# Side-chain swaps in a minibinder against a DUF309 protein

The target is a DUF309 domain-containing protein from Spirochaetia.

Target sequence: MPPIQLPESKLNQFVHCINAGEYYEAHEVMEEIWILNDQPRPSILQSFIQIAASLEHMKRENINGARALAMRALHDVHNVNPLNEHRWDLATFLSDFERYAAGDFKGKPPNILNITS

Starting minibinder: MTEAERRAAELIALLAEAAEEVREHPSPKMAEETMRVLNASYDHADENGDLDLVDAAFDFELEFMKEVRRNR

Backbone model:
């Protein structure tokens, strides 16, 4: 399988949308990255789209949809190749989202932070 | 087949029918009915841990969002 193409500008856009609570827009940006890579299934890209969709459903107070999408996204996260990303701490975001979803989406949703060097 | 499995199959069939109708006859009224089927699908999948039903609902939701953008 070829390496995942992850344009820096689109990844930055995804991160900023997540951190701004703009989850519908975050989902659109990640879907563009997914399409660029020929829409692989299963893939970590699909999982990020589903996480953005989960957070959007929770923002709209649809917890059943949020939980369903989280369950599905997290099922694949541990079974797919991780992104080779050195600037943004996506691994910590995934772990924080897993805990957020397990706690029924209480409190503030997780942010994506820079990797501390 | 369990009752939960029978309902999941019914919801998948309804999602497929809704996808065809949205593509052929998009309208605000169709969008409302479509969202009802989508929400019922997520509710059932959440209640039963049904990953296949989540995928069906998610794929339908992505297709629906594309049709909305295309018509704007």
């Amino acid at each position: 399988m070829p390496p995942i193409q992850l344009p820096e500008s689109k990844l930055n856009q995804f991160v900023h949308c997540i951190n701004a609570g703009e989850y519908y827009e975050a989902h659109e940006v990640m879907e563009e990255i997914w399409i660029l890579n020929d829409q692989p299934r299963p893939s970590i890209l699909q999982s990020f789209i589903q996480i953005a969709a989960s957070l959007e459903h929770m923002k709209r107070e649809n917890i059943n949809g949020a939980r369903a999408l989280a369950m599905r996204a997290l099922h694949d996260v541990h079974n797919v190749n991780p992104l080779n990303e050195h600037r943004w701490d996506l691994a910590t975001f995934l772990s924080d989202f897993e805990r957020y979803a397990a706690g029924d989406f209480k409190g503030k949703p997780p942010n994506i932070l820079n990797i501390t060097s | 087949m369990t009752e939960a499995e029978r309902r999941a199959a019914e919801l998948i069939a309804l999602l497929a029918e809704a996808a065809e109708e949205v593509r052929e006859h998009p309208s605000p009224k169709m969008a409302e009915e479509t969202m009802r089927v989508l929400n019922a699908s997520y509710d059932h999948a959440d209640e039963n841990g049904d990953l296949d039903l989540v995928d069906a609902a998610f794929d339908f939701e992505l297709e629906f969002m594309k049709e909305v953008r295309r018509n704007r």

Every structure and outcome here comes from computer prediction and assessment of the modelled interface, not from measurement.

1. We begin with V54M/D59Y, which gives a far poorer predicted binder. In the binder's third helix, Val54 rests against the target's Ala68, Leu69 and Arg72, while methionine keeps only Arg72. Tyr59 reaches target Trp34, Gln39 and Arg41, but gives up aspartate's salt bridge to Arg41, and the binder docks differently. The starting sequence remains our working design.

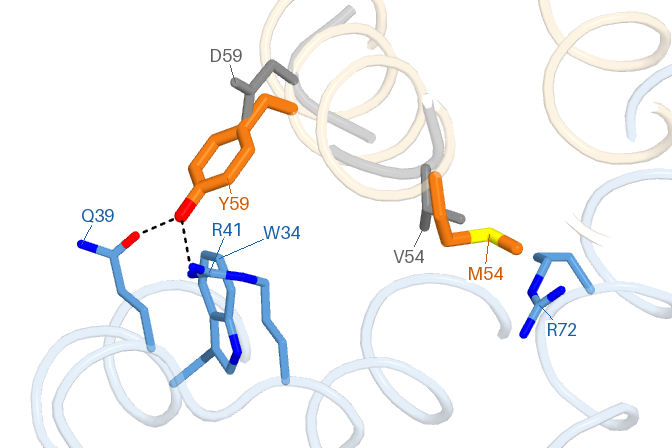
V54M/D59Y by target Trp34, Gln39, Arg41 and Arg72, with the old binder laid onto the new pose; old side chains are gray, new ones orange and target residues blue. Throughout, dashed lines are the polar contacts of just the one model drawn; the text goes by what most predictions agree on, which may be fewer bonds.

2. D46H/V54M is also a much poorer predicted binder. Asp46, in the binder's second helix, hydrogen-bonds to target Asn64 and pairs with Arg67, but the variant cannot be placed reliably. Met54 appears in both rounds so far, suggesting that it fits badly, though neither round isolates it.

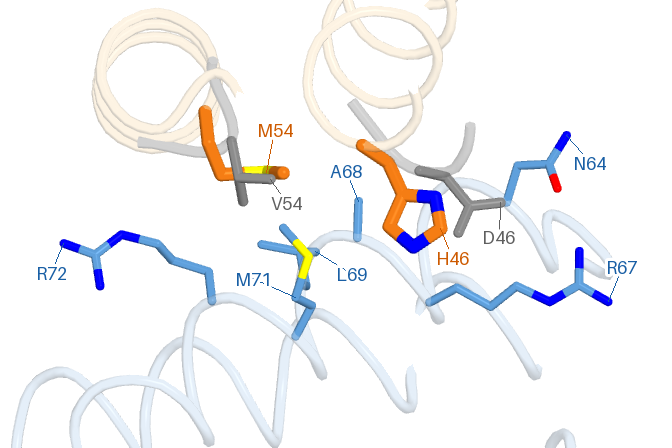
D46H/V54M near target Asn64, Arg67, Ala68, Leu69 and Arg72.

3. With N39D/M65N/E67Q we get a better predicted binder. In the second helix, Asp39 hydrogen-bonds to target Asn62, which asparagine only brushed. In the third, Asn65 keeps methionine's contact with target Tyr24 but leaves His27, while position 67 has no lasting contact either way. The new hydrogen bond may help, but we cannot divide the credit. All three swaps enter the working design.

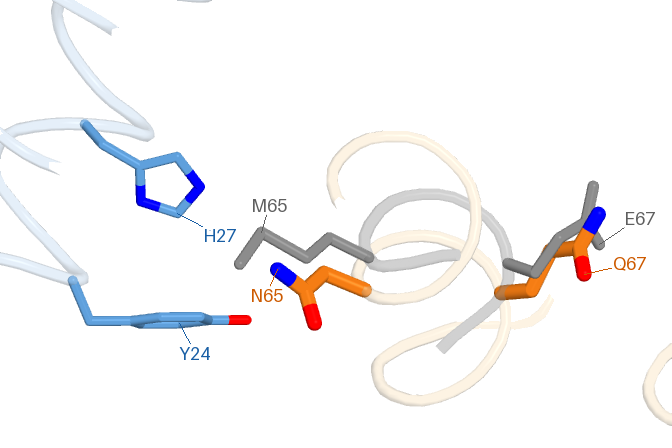
M65N/E67Q, with target Tyr24 and His27.

4. Next comes T34S/V54T, a better predicted binder again. Binder position 34, in the second helix, has no steady partner before or after. Thr54 keeps valine's contacts with target Ala68, Leu69 and Arg72, and binder Glu61 now also packs against target His57. Threonine adds a hydroxyl to valine's compact shape, which may suit a spot beside arginine. We carry both swaps forward.

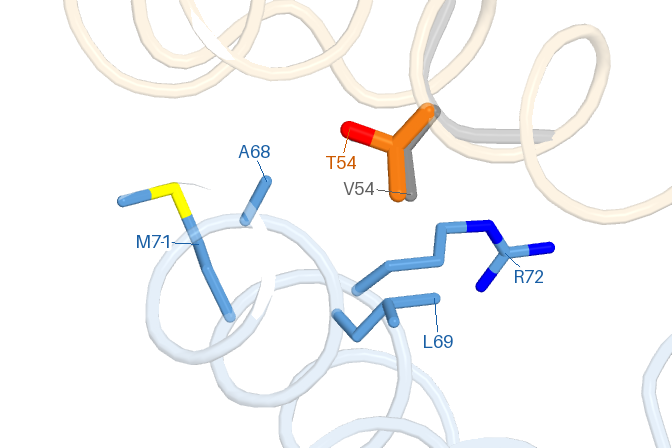
V54T among target Ala68, Leu69, Met71 and Arg72.

5. D39R/L51N makes a far poorer predicted binder. Binder Asp39 no longer holds a steady contact in the working design, and arginine merely grazes target Asn62. In the third helix, Leu51 lies against target Met71, Arg72 and His75, whereas polar asparagine retains only Arg72. Binder Asp55 also loses a hydrogen bond to target Gln50. Lost nonpolar packing is a likely cost.

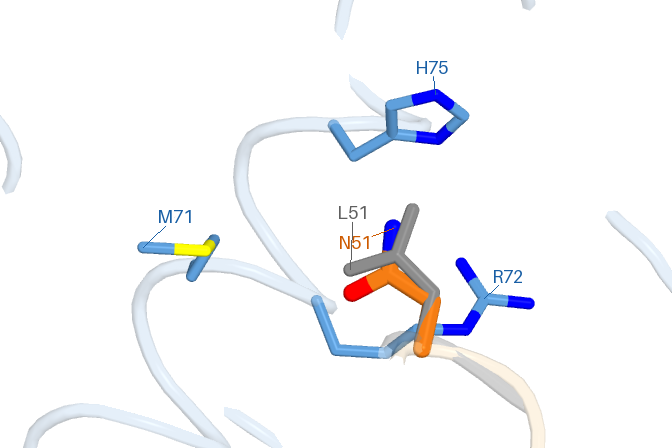
L51N beside target Met71, Arg72 and His75.

6. The pair E61L/N65A is a much poorer predicted binder. In the binder's third helix, Glu61 hydrogen-bonds to target His57 and Asn65 touches target Tyr24. Leucine cannot make that bond and alanine has little reach, but the variant's placement is too uncertain to show which matters.

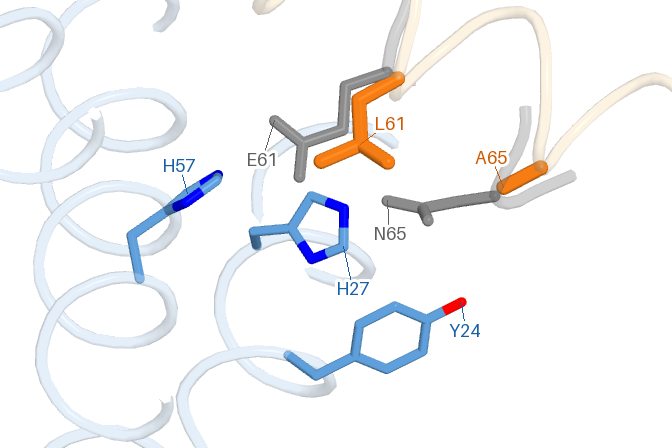
E61L/N65A laid onto the earlier pose, with target Tyr24, His27 and His57.

7. D46E/L62I yields a far poorer predicted binder. Glu46 still touches target Arg67 but loses the salt bridge and the hydrogen bond to Asn64, which binder Asp43 now takes up. In the third helix, Leu62 packs against target Glu31, while isoleucine only skims Glu31 and His27. Both swaps preserve chemical character, so length or branching probably matters.

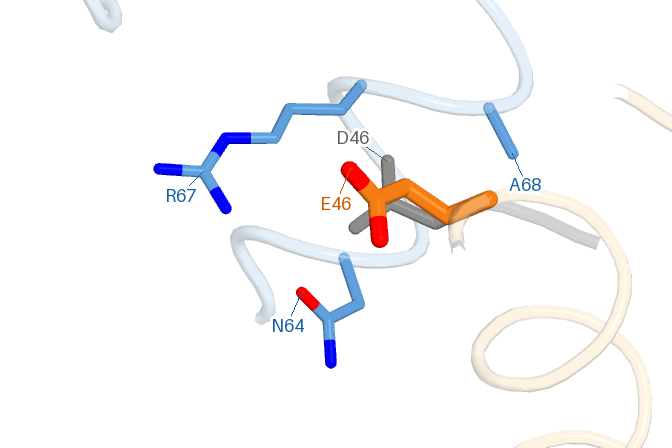
D46E near target Asn64, Arg67 and Ala68.

8. A much poorer predicted binder comes from A45I/L62D. Ala45, in the binder's second helix, lightly touches target Ala68, and Leu62 lies against target Glu31. No dependable docking emerges for the variant. Isoleucine might crowd the first site, and aspartate might be repelled by the glutamate at the second.

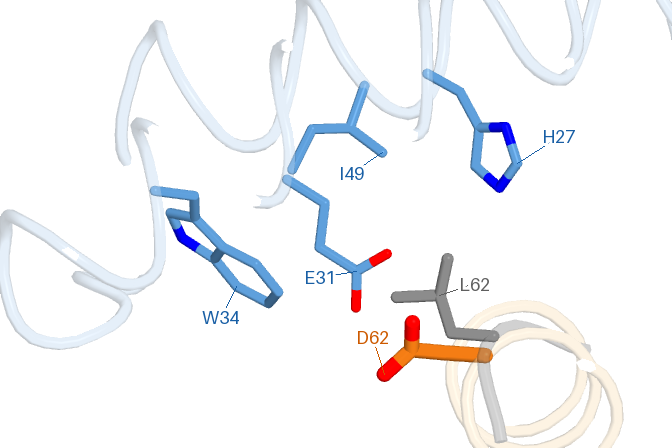
L62D laid onto the earlier pose, with target His27, Glu31, Trp34 and Ile49.

9. D39K/D46V is a poorer predicted binder. Lys39, like the aspartate before it, finds no regular partner. Val46 sits against target Asn64, Arg67 and Ala68 without aspartate's polar bonds. Binder Tyr42 and Asp43 gain contacts, but Asp55 lets go of target Gln50 and Leu62 of target Glu31, so the cost may lie partly away from the swaps.

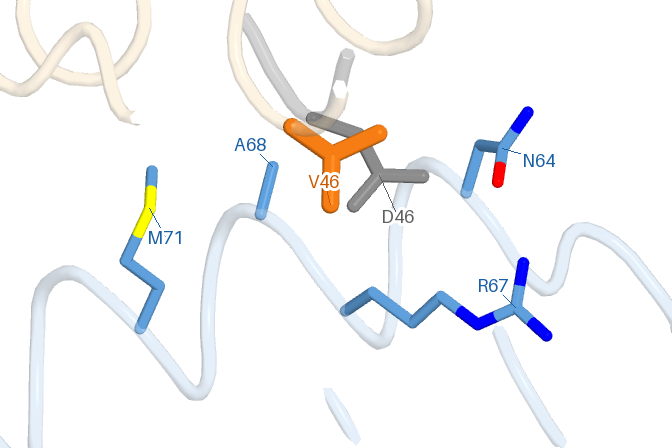
D46V by target Asn64, Arg67, Ala68 and Met71.

10. Combining D46N/L51Q/D55Y produces a far poorer predicted binder. The swaps remove the charges that pair with target Arg67 and Arg72, and put a polar group where Leu51 meets target Met71 and His75. The model cannot settle on a binding arrangement, and any of these changes could contribute.

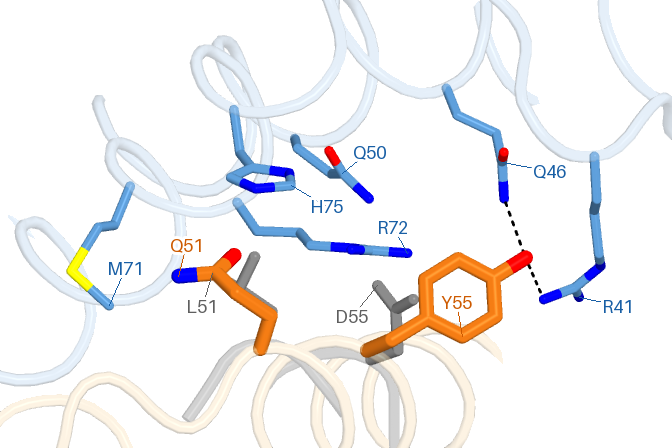
L51Q/D55Y with target Arg41, Gln50, Met71, Arg72 and His75.

11. Y42M/D46N/R69V is likewise a much poorer predicted binder. Tyr42, in the binder's second helix, lies over target His57, Gly65 and Leu69; methionine instead meets Ala68, Leu69 and Arg72. Asn46 moves to target Arg72 and His75. Near the binder's end, Val69 trades arginine's salt bridge to target Glu28 for contacts with Tyr24, Glu56 and Arg60. The binder has shifted, perhaps because the aromatic ring helped position it.

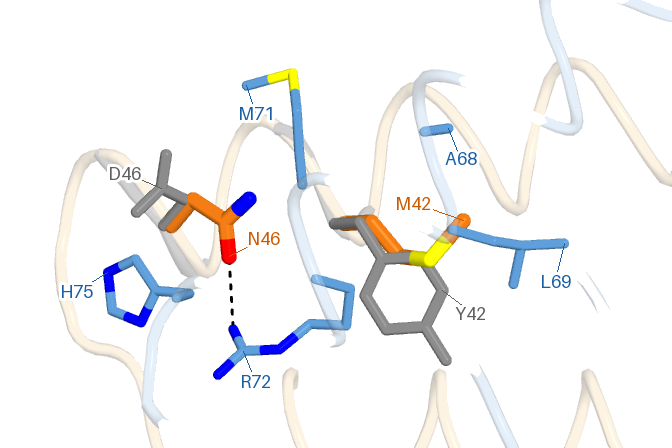
Y42M/D46N by target Ala68, Leu69, Arg72 and His75, with the old binder laid onto the new pose.

12. D55E/R69I gives a comparable predicted binder, and we keep the working design. In the third helix, Glu55 retains aspartate's links to target Gln50 and Arg72 and extends to Arg41 and Gln46. Ile69 loses the salt bridge to target Glu28. A gain may offset a loss, or both may matter little.

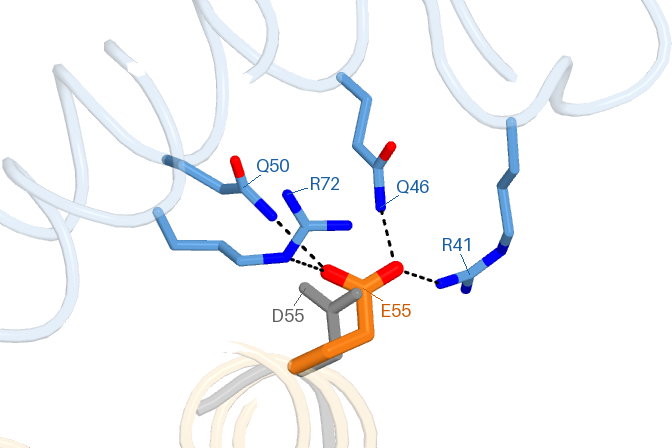
D55E among target Arg41, Gln46, Gln50 and Arg72.

13. With L51V/F58Y, the result is a far poorer predicted binder. Val51 keeps leucine's partners. Midway along the third helix, Phe58 contacts target Ile49, Gln50 and Leu69, and tyrosine exchanges Gln50 for Ala53. Elsewhere, the binder loses its hydrogen bond to Gln50 and salt bridges to Arg41 and Glu31, while its Arg69 nears the like-charged target Arg60. Small packing changes may unsettle the whole helix.

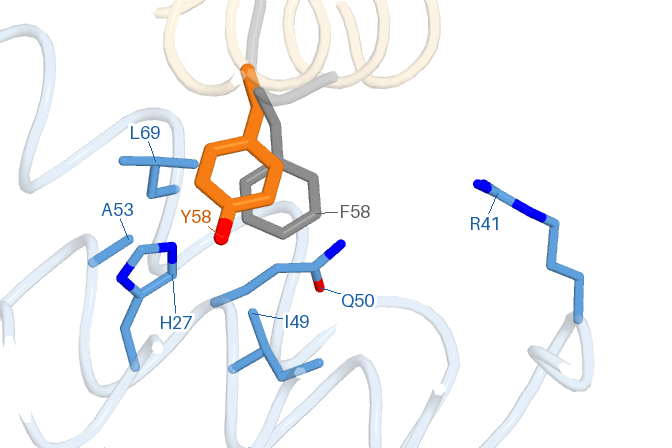
F58Y against target Ile49, Gln50, Ala53 and Leu69.

14. D43L/L51Q/F58Q is a much poorer predicted binder. Asp43, in the binder's second helix, ordinarily touches target Asn64, while Leu51 and Phe58 cover largely nonpolar surfaces that glutamine probably suits less well. The variant has no trustworthy placement to confirm this.

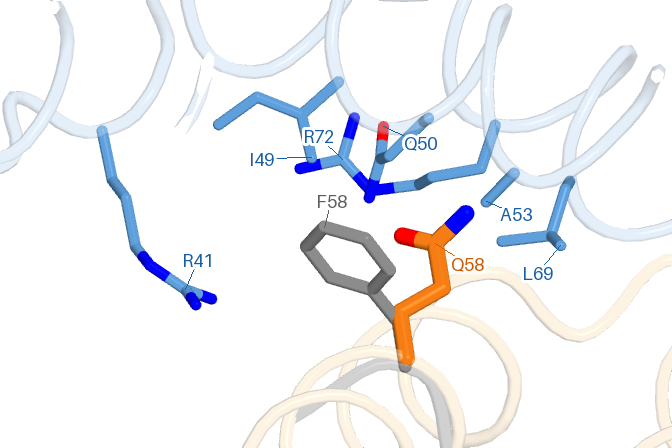
F58Q laid onto the earlier pose, with target Ile49, Gln50, Ala53 and Leu69.

15. Y42L/D55Y also leaves us with a far poorer predicted binder. Leucine removes the ring lying over target Gly65, and tyrosine replaces the small acid linking target Gln50 and Arg72. As in the earlier round with Tyr55, the docking is uncertain, which hints that a bulky neutral group is unsuitable there.

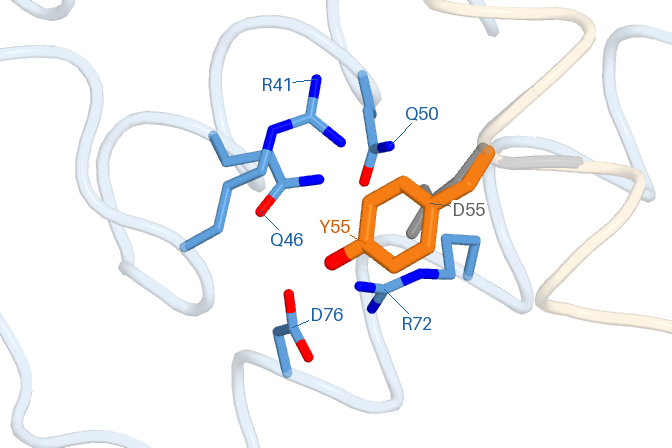
D55Y laid onto the earlier pose, with target Arg41, Gln46, Gln50 and Arg72.

16. A31S/K66R is a better predicted binder. Binder position 31 lies in a loop, with no stable target contact either way. In the third helix, Arg66 keeps lysine's salt bridge to target Glu31, packs against it and adds a hydrogen bond to Gln39, plausibly through its broader charged group. Binder Leu62 gains target Trp34 and Arg69 gains target Glu31, although Glu61 loses its packing against target His57. Both swaps join the working design.

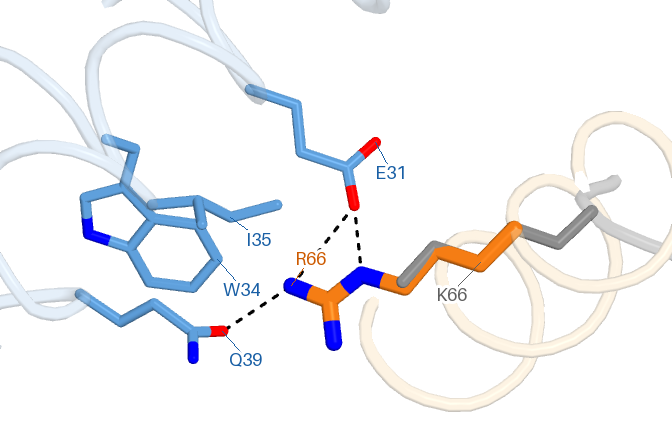
K66R near target Glu31, Trp34, Ile35 and Gln39.

17. From D55E/D59L we get a much poorer predicted binder. Glu55 holds only the salt bridge to target Arg72, and Leu59 loses the one to Arg41. Binder Leu62 and Arg66 also release target Trp34 and Gln39. Since Glu55 is tolerated in round 12, losing Asp59 is the likelier cause, though the surrounding sequence differs.

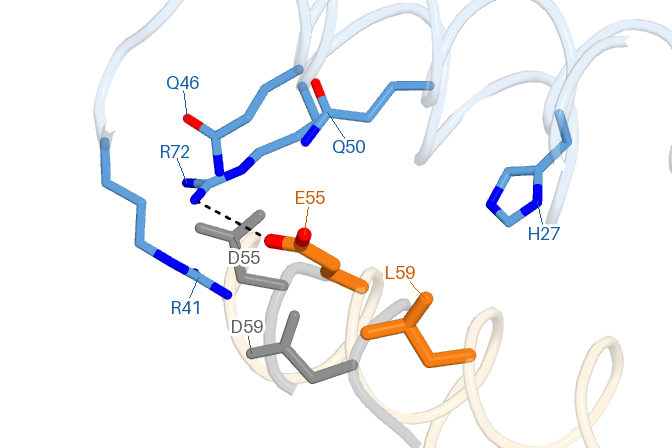
D55E/D59L with target Arg41, Gln46, Gln50 and Arg72.

18. E33R/D46A is about as good a predicted binder as the working design, which stays unchanged. Binder position 33, in the second helix, makes no sustained contact in either form. Ala46 still touches target Asn64 but loses aspartate's polar bonds, while binder Asp43 gains a hydrogen bond to Asn64. The salt bridge to target Arg67 thus looks dispensable here, and earlier losses involving position 46 may reflect shape or the accompanying swaps.

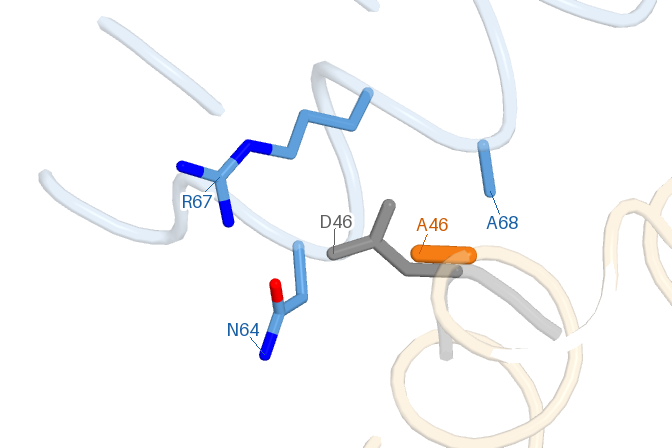
D46A beside target Asn64, Arg67 and Ala68.

19. L62R/R66M makes neither a better nor a poorer predicted binder, and is not kept. Arg62 preserves leucine's contact with target Trp34 and forms a salt bridge to Glu31, though it approaches the positive Arg41. Met66 only brushes target Glu31 and Ile35, and binder Asp55 loses its bond to target Gln50. One arginine seems to stand in for the other, a helical turn away.

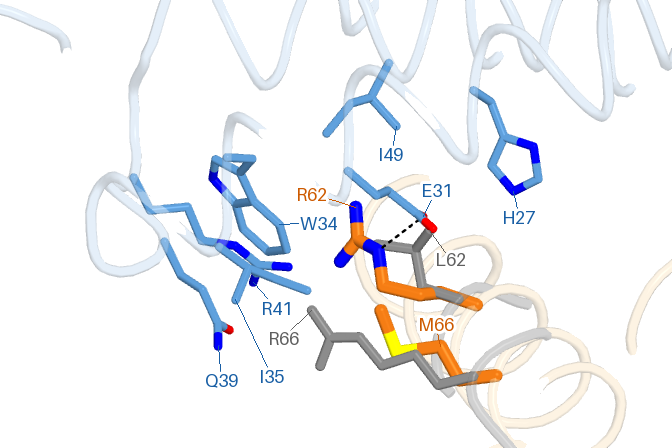
L62R/R66M by target Glu31, Trp34, Ile35, Gln39 and Arg41.

The best design overall comes from round 16 and carries A31S/T34S/N39D/V54T/M65N/K66R/E67Q. It is a far better predicted binder than the start, with a confidently modelled interface.

Final sequence: MTEAERRAAELIALLAEAAEEVREHPSPKMSEESMRVLDASYDHADENGDLDLTDAAFDFELEFNRQVRRNR

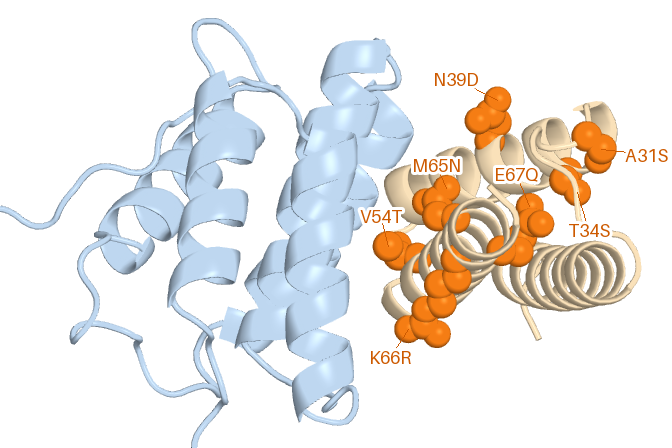
The final complex, with the target pale blue, the binder pale orange and side chains that differ from the start as orange spheres.

So what does this target want? The predictions favor a packed core built from the binder's second and third helices. Tyr42 covers target His57, Gly65 and Leu69; Leu51 meets target Met71, Arg72 and His75; and Phe58 sits against target Ile49, Gln50 and Leu69. Binder position 54 does best with a compact side chain, threonine or valine.

Around that core, they favor complementary charges. Acids at binder positions 55 and 59 pair with target Arg72 and Arg41, and Glu61 hydrogen-bonds to target His57. A positive group should reach target Glu31, as binder Arg66 does, with Leu62 against target Trp34 and Arg69 paired with target Glu28 and Glu31. Binder position 46 accommodates aspartate or alanine beside target Asn64.

The predictions disfavor designs with methionine at binder position 54, tyrosine at 55, polar residues at 51, an acid at 62, a neutral residue at 59, or replacements for Tyr42 and Phe58. Each of these swaps comes with others, so these preferences are inferred from combinations.